# Side-chain swaps in a minibinder against a Lar family protein

The target was a bacterial restriction alleviation protein of the Lar family.

Target sequence: MLNKSSSFMCPVCGYPDLNEAPYDSFGCATYSICPCCGTEFGYDDSEVSHSVLREKWVNGGMKWWSEYLPSSTNWNPVRQLEEAGLASGK

Starting minibinder: SEDEEDERLQEIYEEELLTLRVILSGYSMEEKAIRELIEKTKSSKKRAELEEELAAVKAKAAEVRAIRRKVQQKLDIVLARRMKRAAAAQ

Here is the predicted structure of the unmutated complex.
């Protein structure tokens, strides 16, 4: 229900519908986990950049991470990256 | 009703996640402080003691992260159930 009134983009994989922001308004990590790429903000990204995490997720096959919160039937990880401006083929 | 009970569960889990976020933020600050001391410490014996302290804090944080992941899974199940019920009612 909270996800109906807000959505945030994952800075790693570009997933557009996060229910919690990765960082709060003060810049503090929220320890939320992106259901798409599995990044835990405040832990996985504490000493590794988002671009490095993205490369690992892409090289791992761009798999949907969450077992309990399913992707949409039309989910396309390549288009997700492109729409987020995160496509690295430049 | 089933949805009223799920709403209560959602509120309980959201409160638990908030508490766990505060705890993890405290460990993150403690880890940062120890790393700063290590960087300023020249004695190899003292640095080794600080490294052990850092490892202990990291181990405690990992335990809390595991708890947080389990609470997040419970919340995700409730959210998925509520979303499915709401869609069926439309």
């Amino acid at each position: 229900m909270l996800n109906k009134s807000s959505s945030f983009m994952c800075p790693v994989c570009g997933y557009p519908d996060l229910n919690e922001a990765p960082y709060d308004s003060f810049g503090c990590a929220t320890y939320s986990i992106c259901p798409c790429c599995g990044t835990e903000f405040g832990y996985d990204d504490s000493e590794v950049s988002h671009s490095v995490l993205r490369e690992k997720w892409v090289n791992g096959g761009m798999k949907w991470w969450s077992e309990y919160l399913p992707s949409s039937t039309n989910w396309n990880p390549v288009r997700q990256l492109e729409e987020a401006g995160l496509a690295s083929g430049k | 009703s089933e949805d009223e009970e799920d709403e209560r569960l959602q509120e309980i889990y959201e409160e638990e996640l908030l508490t766990l976020r505060v705890i993890l933020s405290g460990y993150s600050m403690e880890e940062k402080a120890i790393r700063e001391l290590i960087e300023k410490t020249k004695s190899s014996k003292k640095r080794a003691e600080l490294e052990e302290e850092l490892a202990a804090v990291k181990a405690k944080a990992a335990e809390v992260r595991a708890i947080r992941r389990k609470v997040q899974q419970k919340l995700d199940i409730v959210l998925a159930r509520r979303m499915k019920r709401a869609a069926a009612a439309q």

Every structure and outcome below reflects a computed view of the interface, and none was measured in a laboratory.

## R82I

The starting sequence was the first template, the best design so far against which a swap was judged. Its R82, late in helix 2, only grazed target M1. The model suggested that R82I left affinity where it was. Isoleucine brushed target L2 instead, so the position appeared peripheral, and arginine was kept.

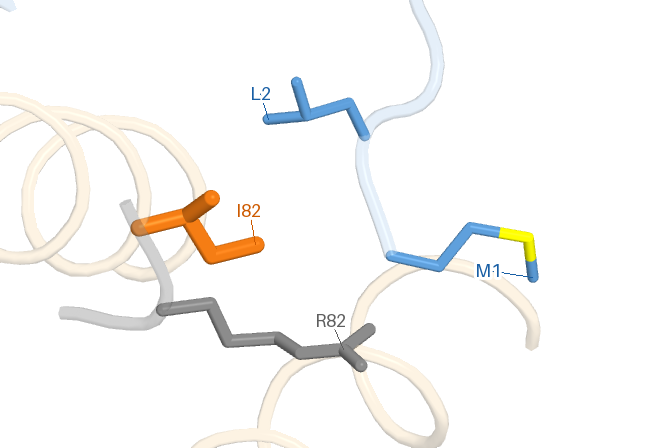
R82I near target M1 and L2, with the old side chain gray, the new one orange and target residues blue. Dashes in these pictures mark polar contacts in a single prediction; the discussion ignores those that don't recur across predictions.

## R21L

Binder R21, in helix 1, formed a salt bridge with target E20 and lay against target T30, hydrogen bonding to its backbone. Predicted affinity after R21L stood below that of the template. The design could not be placed reliably, perhaps because a leucine side chain can make neither polar interaction.

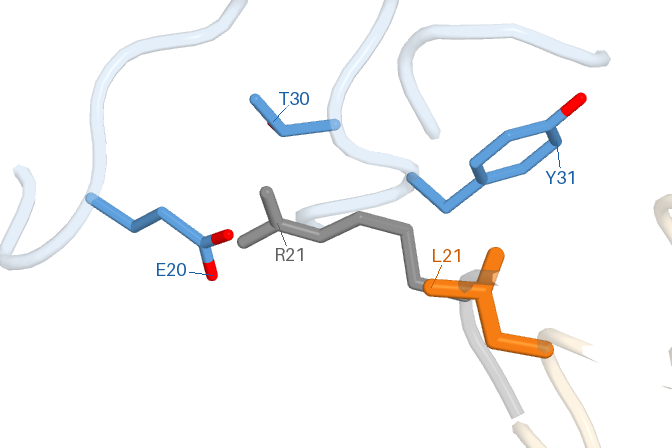
R21L with target E20, T30 and Y31.

## R65E

In helix 2, binder R65 rested against target E40 and Y43. With R65E included, the binder was expected to track the template closely. However, it adopted a different pose, in which glutamate had no lasting contact. The tie therefore said little about how a negative charge would suit the original site, and arginine stayed.

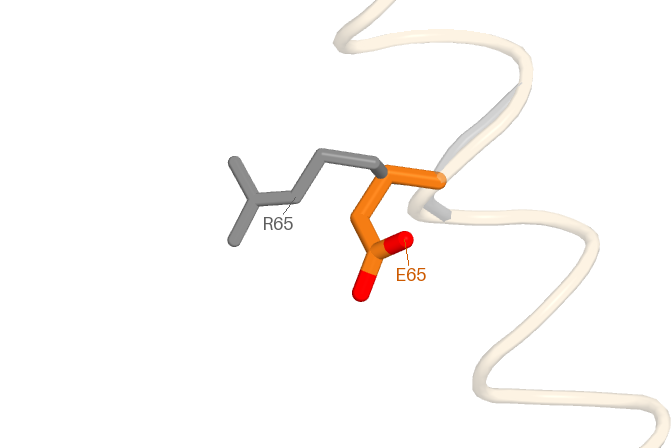
R65E, with the old binder laid onto the new pose and no target residue close enough to draw.

## R68W

Binder R68, a turn further along helix 2, packed against target Y31 and hydrogen bonded to its backbone. If tested, R68W was predicted to come out behind the template. No dependable pose emerged, possibly because the rigid indole could not fit where flexible arginine had.

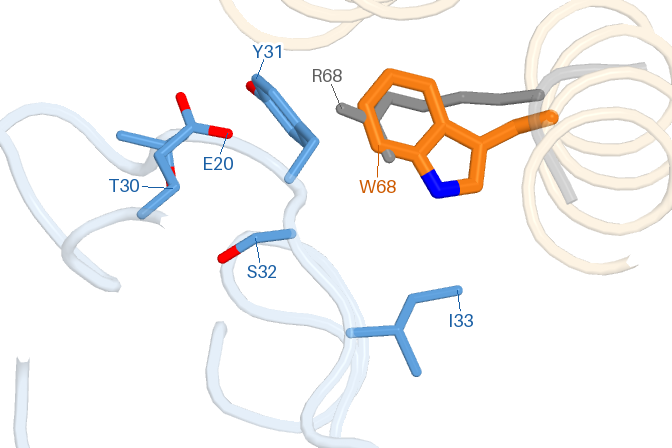
R68W with target E20 and T30 through I33.

## R68Y

Tyrosine next replaced the same arginine beside target Y31. This swap impaired modelled binding. The binder's placement was again uncertain, suggesting that a smaller ring with a hydroxyl was also a poor substitute in this template.

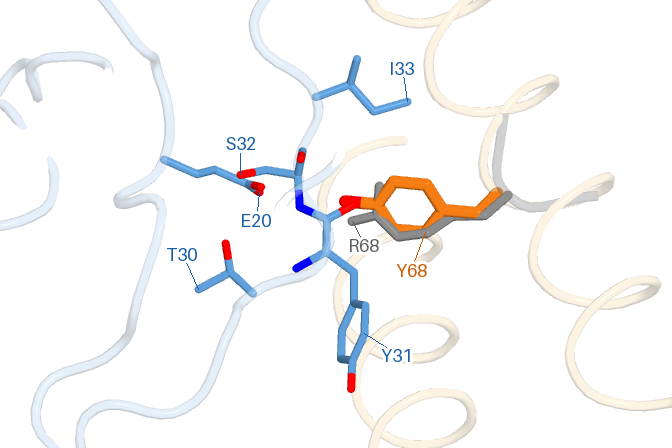
R68Y with target E20 and T30 through I33.

## E14W

Binder E14, in helix 1, had no persistent contact with the target. Under E14W, the interface was predicted to become stronger, and this design became the template. Tryptophan packed against target M1 and E20, while binder Q10 also reached M1. The broad ring probably covered surface that glutamate had left exposed, and removing a negative charge near target E20 may have helped.

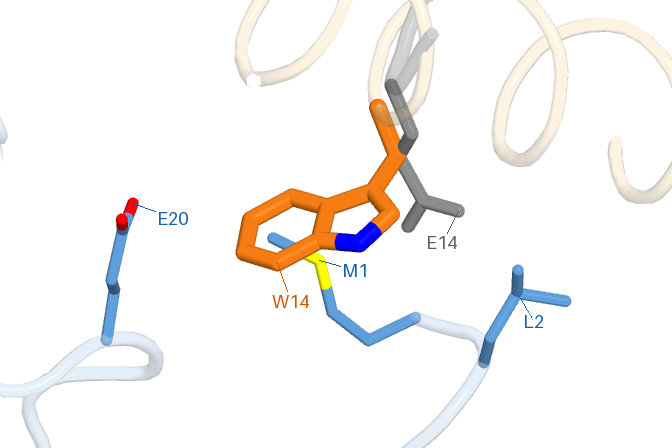
E14W with target M1, L2 and E20.

## R65W

On the new template, tryptophan replaced binder R65, which lay against target E40 and Y43. The model suggested that R65W left affinity lower than before. It found no convincing pose, so crowding by the large ring was only a possible explanation.

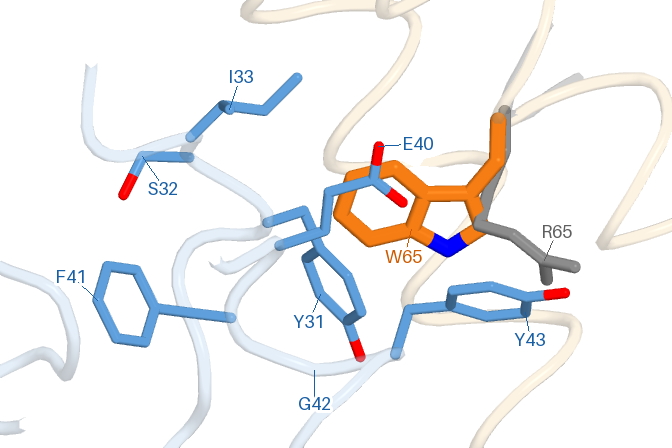
R65W with target Y31 through I33 and E40 through Y43.

## R65Y

The same arginine, neighbor to target E40 and Y43, was then swapped for tyrosine. Computed affinity after R65Y fell below the template's. Tyrosine touched target Y31 and Y43 and hydrogen bonded to the backbone of target G42. Elsewhere, binder R21 gained contact with target Y31, and binder Q10 lost target M1. A flexible, positive side chain may have suited the surroundings of acidic E40 better than either aromatic ring.

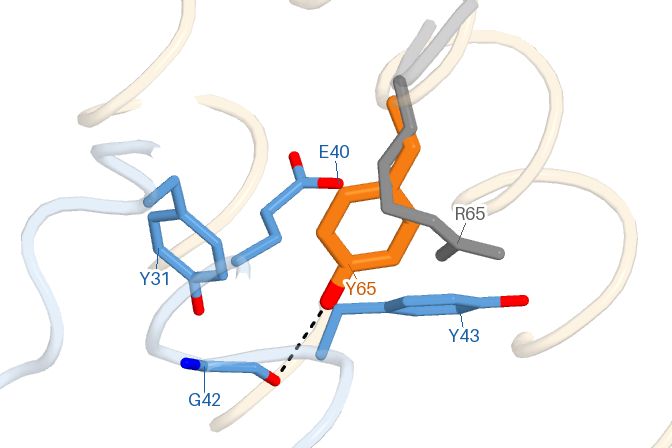
R65Y with target Y31, E40, G42 and Y43.

## R68Y alongside W14

Binder R68, which engaged target Y31 through packing and a backbone hydrogen bond, again became tyrosine, now with W14 present. With this swap included, the binder was expected to keep pace with the template, which was retained. Tyrosine preserved both interactions and also touched target E40. Binder R21 regained its hydrogen bond to the target T30 backbone and met Y31, while binder R65 formed a salt bridge with E40. W14 may have steadied the complex enough to tolerate a previously harmful swap.

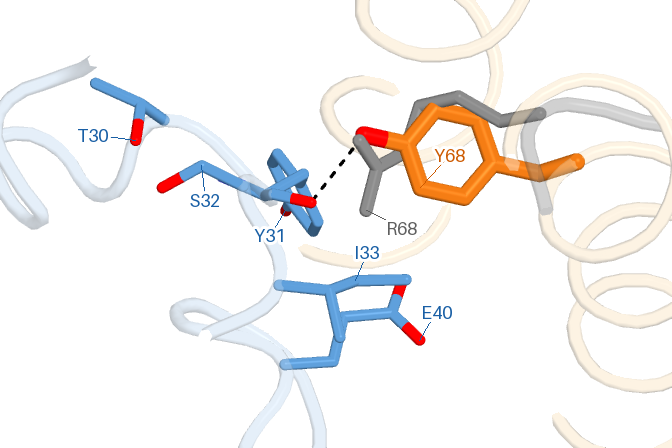
R68Y with target T30 through I33 and E40.

## Q73W

Binder Q73, in helix 2, leaned on Y68 in a target loop. In a test, Q73W would be expected to finish behind the template. Tryptophan kept that packing and added a hydrogen bond to the same tyrosine, while binder Q10 lost target M1. These contacts did not clearly explain the decline, although the indole may have been an awkward fit.

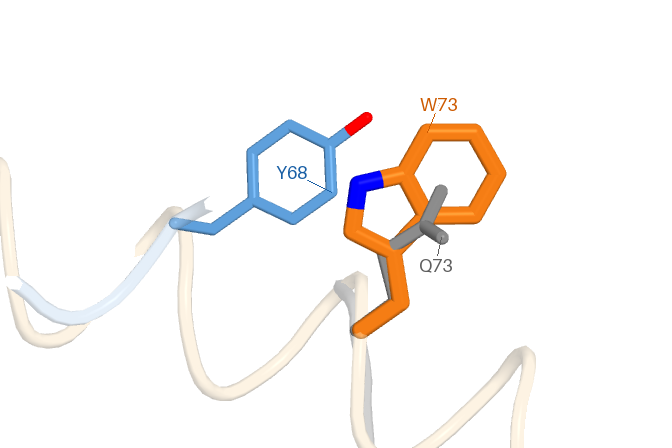
Q73W with target Y68.

## G26S

Binder G26, in helix 1, made no steady contact with the target. G26S did not move predicted binding and was not carried forward. Serine likewise found no partner, which probably explained the tie. Binder Q10 lost target M1 here too, suggesting that this contact mattered little.

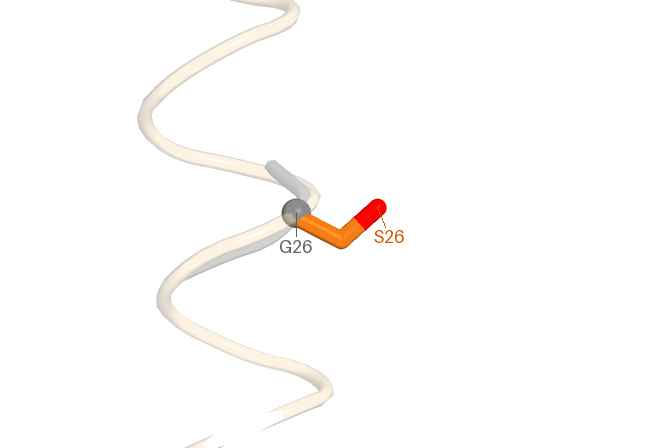
G26S, with no target residue close enough to draw.

## Q73F

Phenylalanine next replaced binder Q73, the glutamine resting on target Y68. Under Q73F, the modelled interface became far stronger, and the swap joined E14W in the template. The ring packed against both W65 and Y68 of the target, although binder Q10 lost target M1. This aromatic patch apparently suited a compact, nonpolar ring better than polar glutamine or bulkier tryptophan.

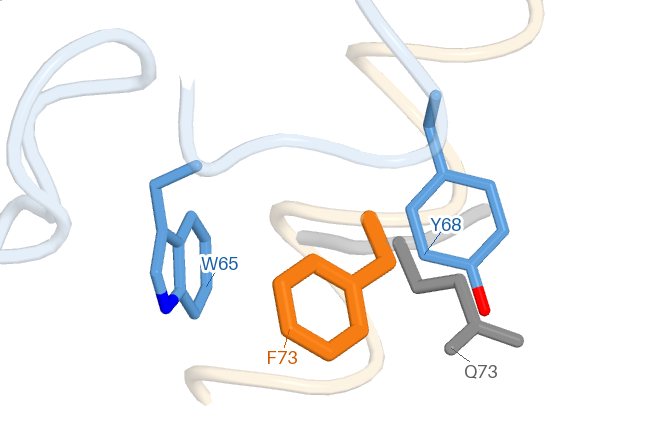
Q73F with target W65 and Y68.

## W14E

Binder W14, lying against target M1 and E20, was returned to glutamate. The model suggested that W14E left affinity far lower than before, so tryptophan stayed. Glutamate again held no stable contact, and binder Q10 lost a contact with target L2. F73 had evidently not made the packing at position 14 dispensable.

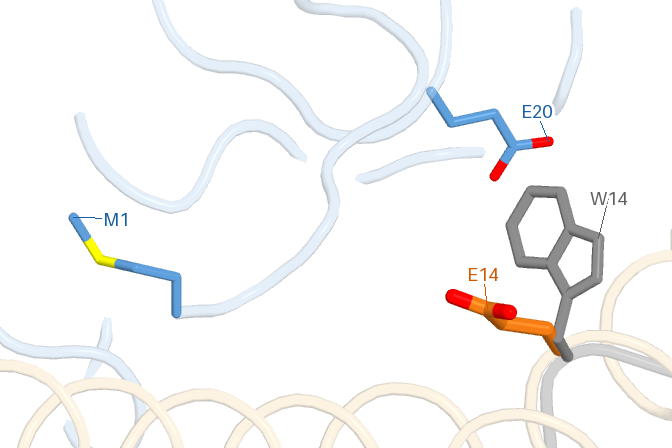
W14E with target M1 and E20.

## R21S

In this template, binder R21 formed a salt bridge with target E20 and touched target T30 without a backbone hydrogen bond. Predicted affinity after R21S stood far above that of the template, and the swap was adopted. Serine both packed against T30 and hydrogen bonded to its backbone. Binder R65 gained contact with target Y31, while binder R69 lost its salt bridge to target E40. A small polar residue may have let the helix settle more snugly while supplying a bond that leucine could not, although leucine was tried on an earlier template.

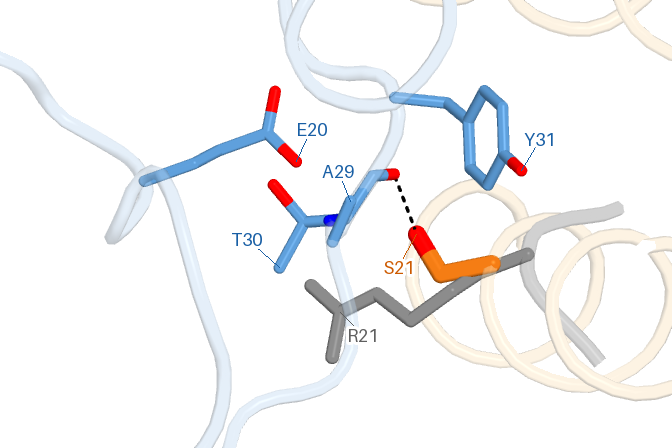
R21S with target E20, A29, T30 and Y31.

## L17H

Binder L17, between W14 and S21 in helix 1, only skimmed target E20. With L17H included, the binder was predicted to underperform the template by a wide margin. No trustworthy pose remained. Leucine's faint contact did not explain so large a loss, but a polar ring may have disturbed the neighboring packing.

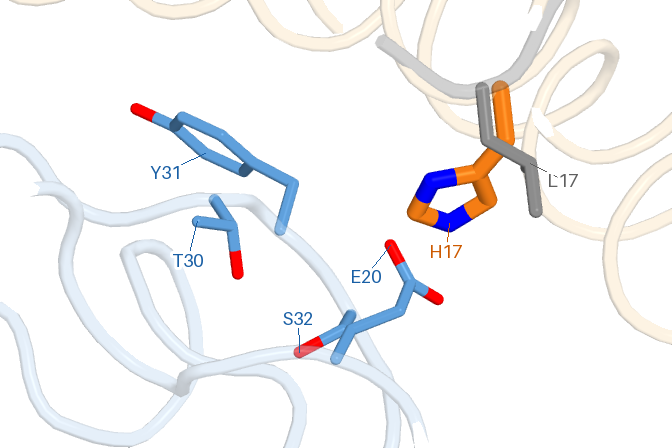
L17H laid onto the earlier design's pose, with target E20, T30, Y31 and S32.

## L79P

Binder L79, in helix 2, lightly touched target N19 and L69. If tested, L79P was expected to trail the template. Proline made no sustained contact. Binder D76 lost target L69 and binder I77 lost target Y68, while binder R65, Q72 and D76 gained contacts with target E40, S32 and N19, respectively, the last a hydrogen bond. Lacking a backbone amide hydrogen, proline probably distorted the helix beside the target loop.

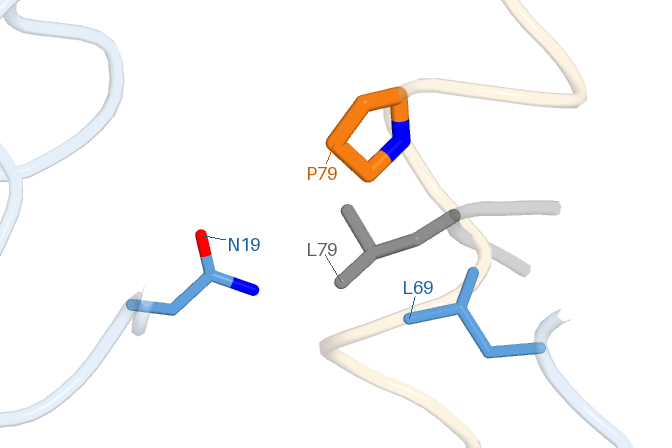
L79P with target N19 and L69.

## The final design and the target's preferences

The best design carried E14W, R21S and Q73F. It was predicted to bind far better than the starting minibinder, with a confidently modelled interface.

Final sequence: SEDEEDERLQEIYWEELLTLSVILSGYSMEEKAIRELIEKTKSSKKRAELEEELAAVKAKAAEVRAIRRKVQFKLDIVLARRMKRAAAAQ

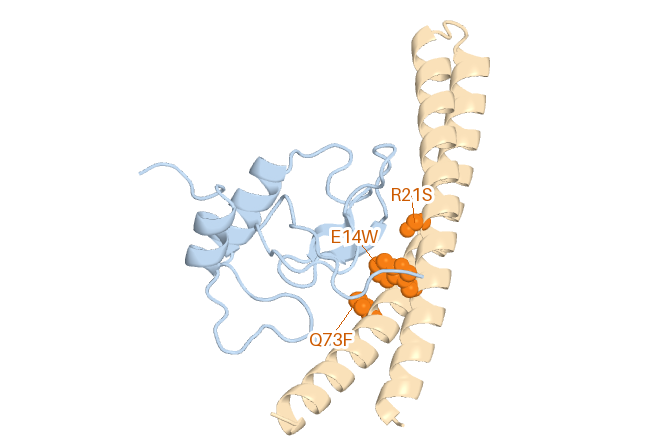
The final complex, with the target pale blue, the binder pale orange and side chains that differ from the start as orange spheres.

On binder helix 1, the predictions favored a large aromatic residue at position 14, where tryptophan finally lay against target N19 and E20, and a small hydrogen bond donor at 21, facing the target T30 backbone. On helix 2, they favored phenylalanine at 73 against target W65 and Y68.

No swap improved on the arginines at binder positions 65 and 68, which joined binder L24 around target Y31. R65 also touched target Y43, while R68 now formed a salt bridge with target E20 and a hydrogen bond to the T30 backbone. Binder R69 and Q72 against target I33, and binder D76 and I77 against the target loop around Y68, completed the interface but were never varied.

The predictions disfavored glutamate at binder position 14, histidine at 17, leucine at 21, tryptophan or tyrosine at 65, tryptophan at 68 or 73, and proline at 79. Tyrosine at 68 was tolerated only once W14 was present. Overall, they favored side chains sized to their sites, since an added hydrogen bond did not by itself make a better design.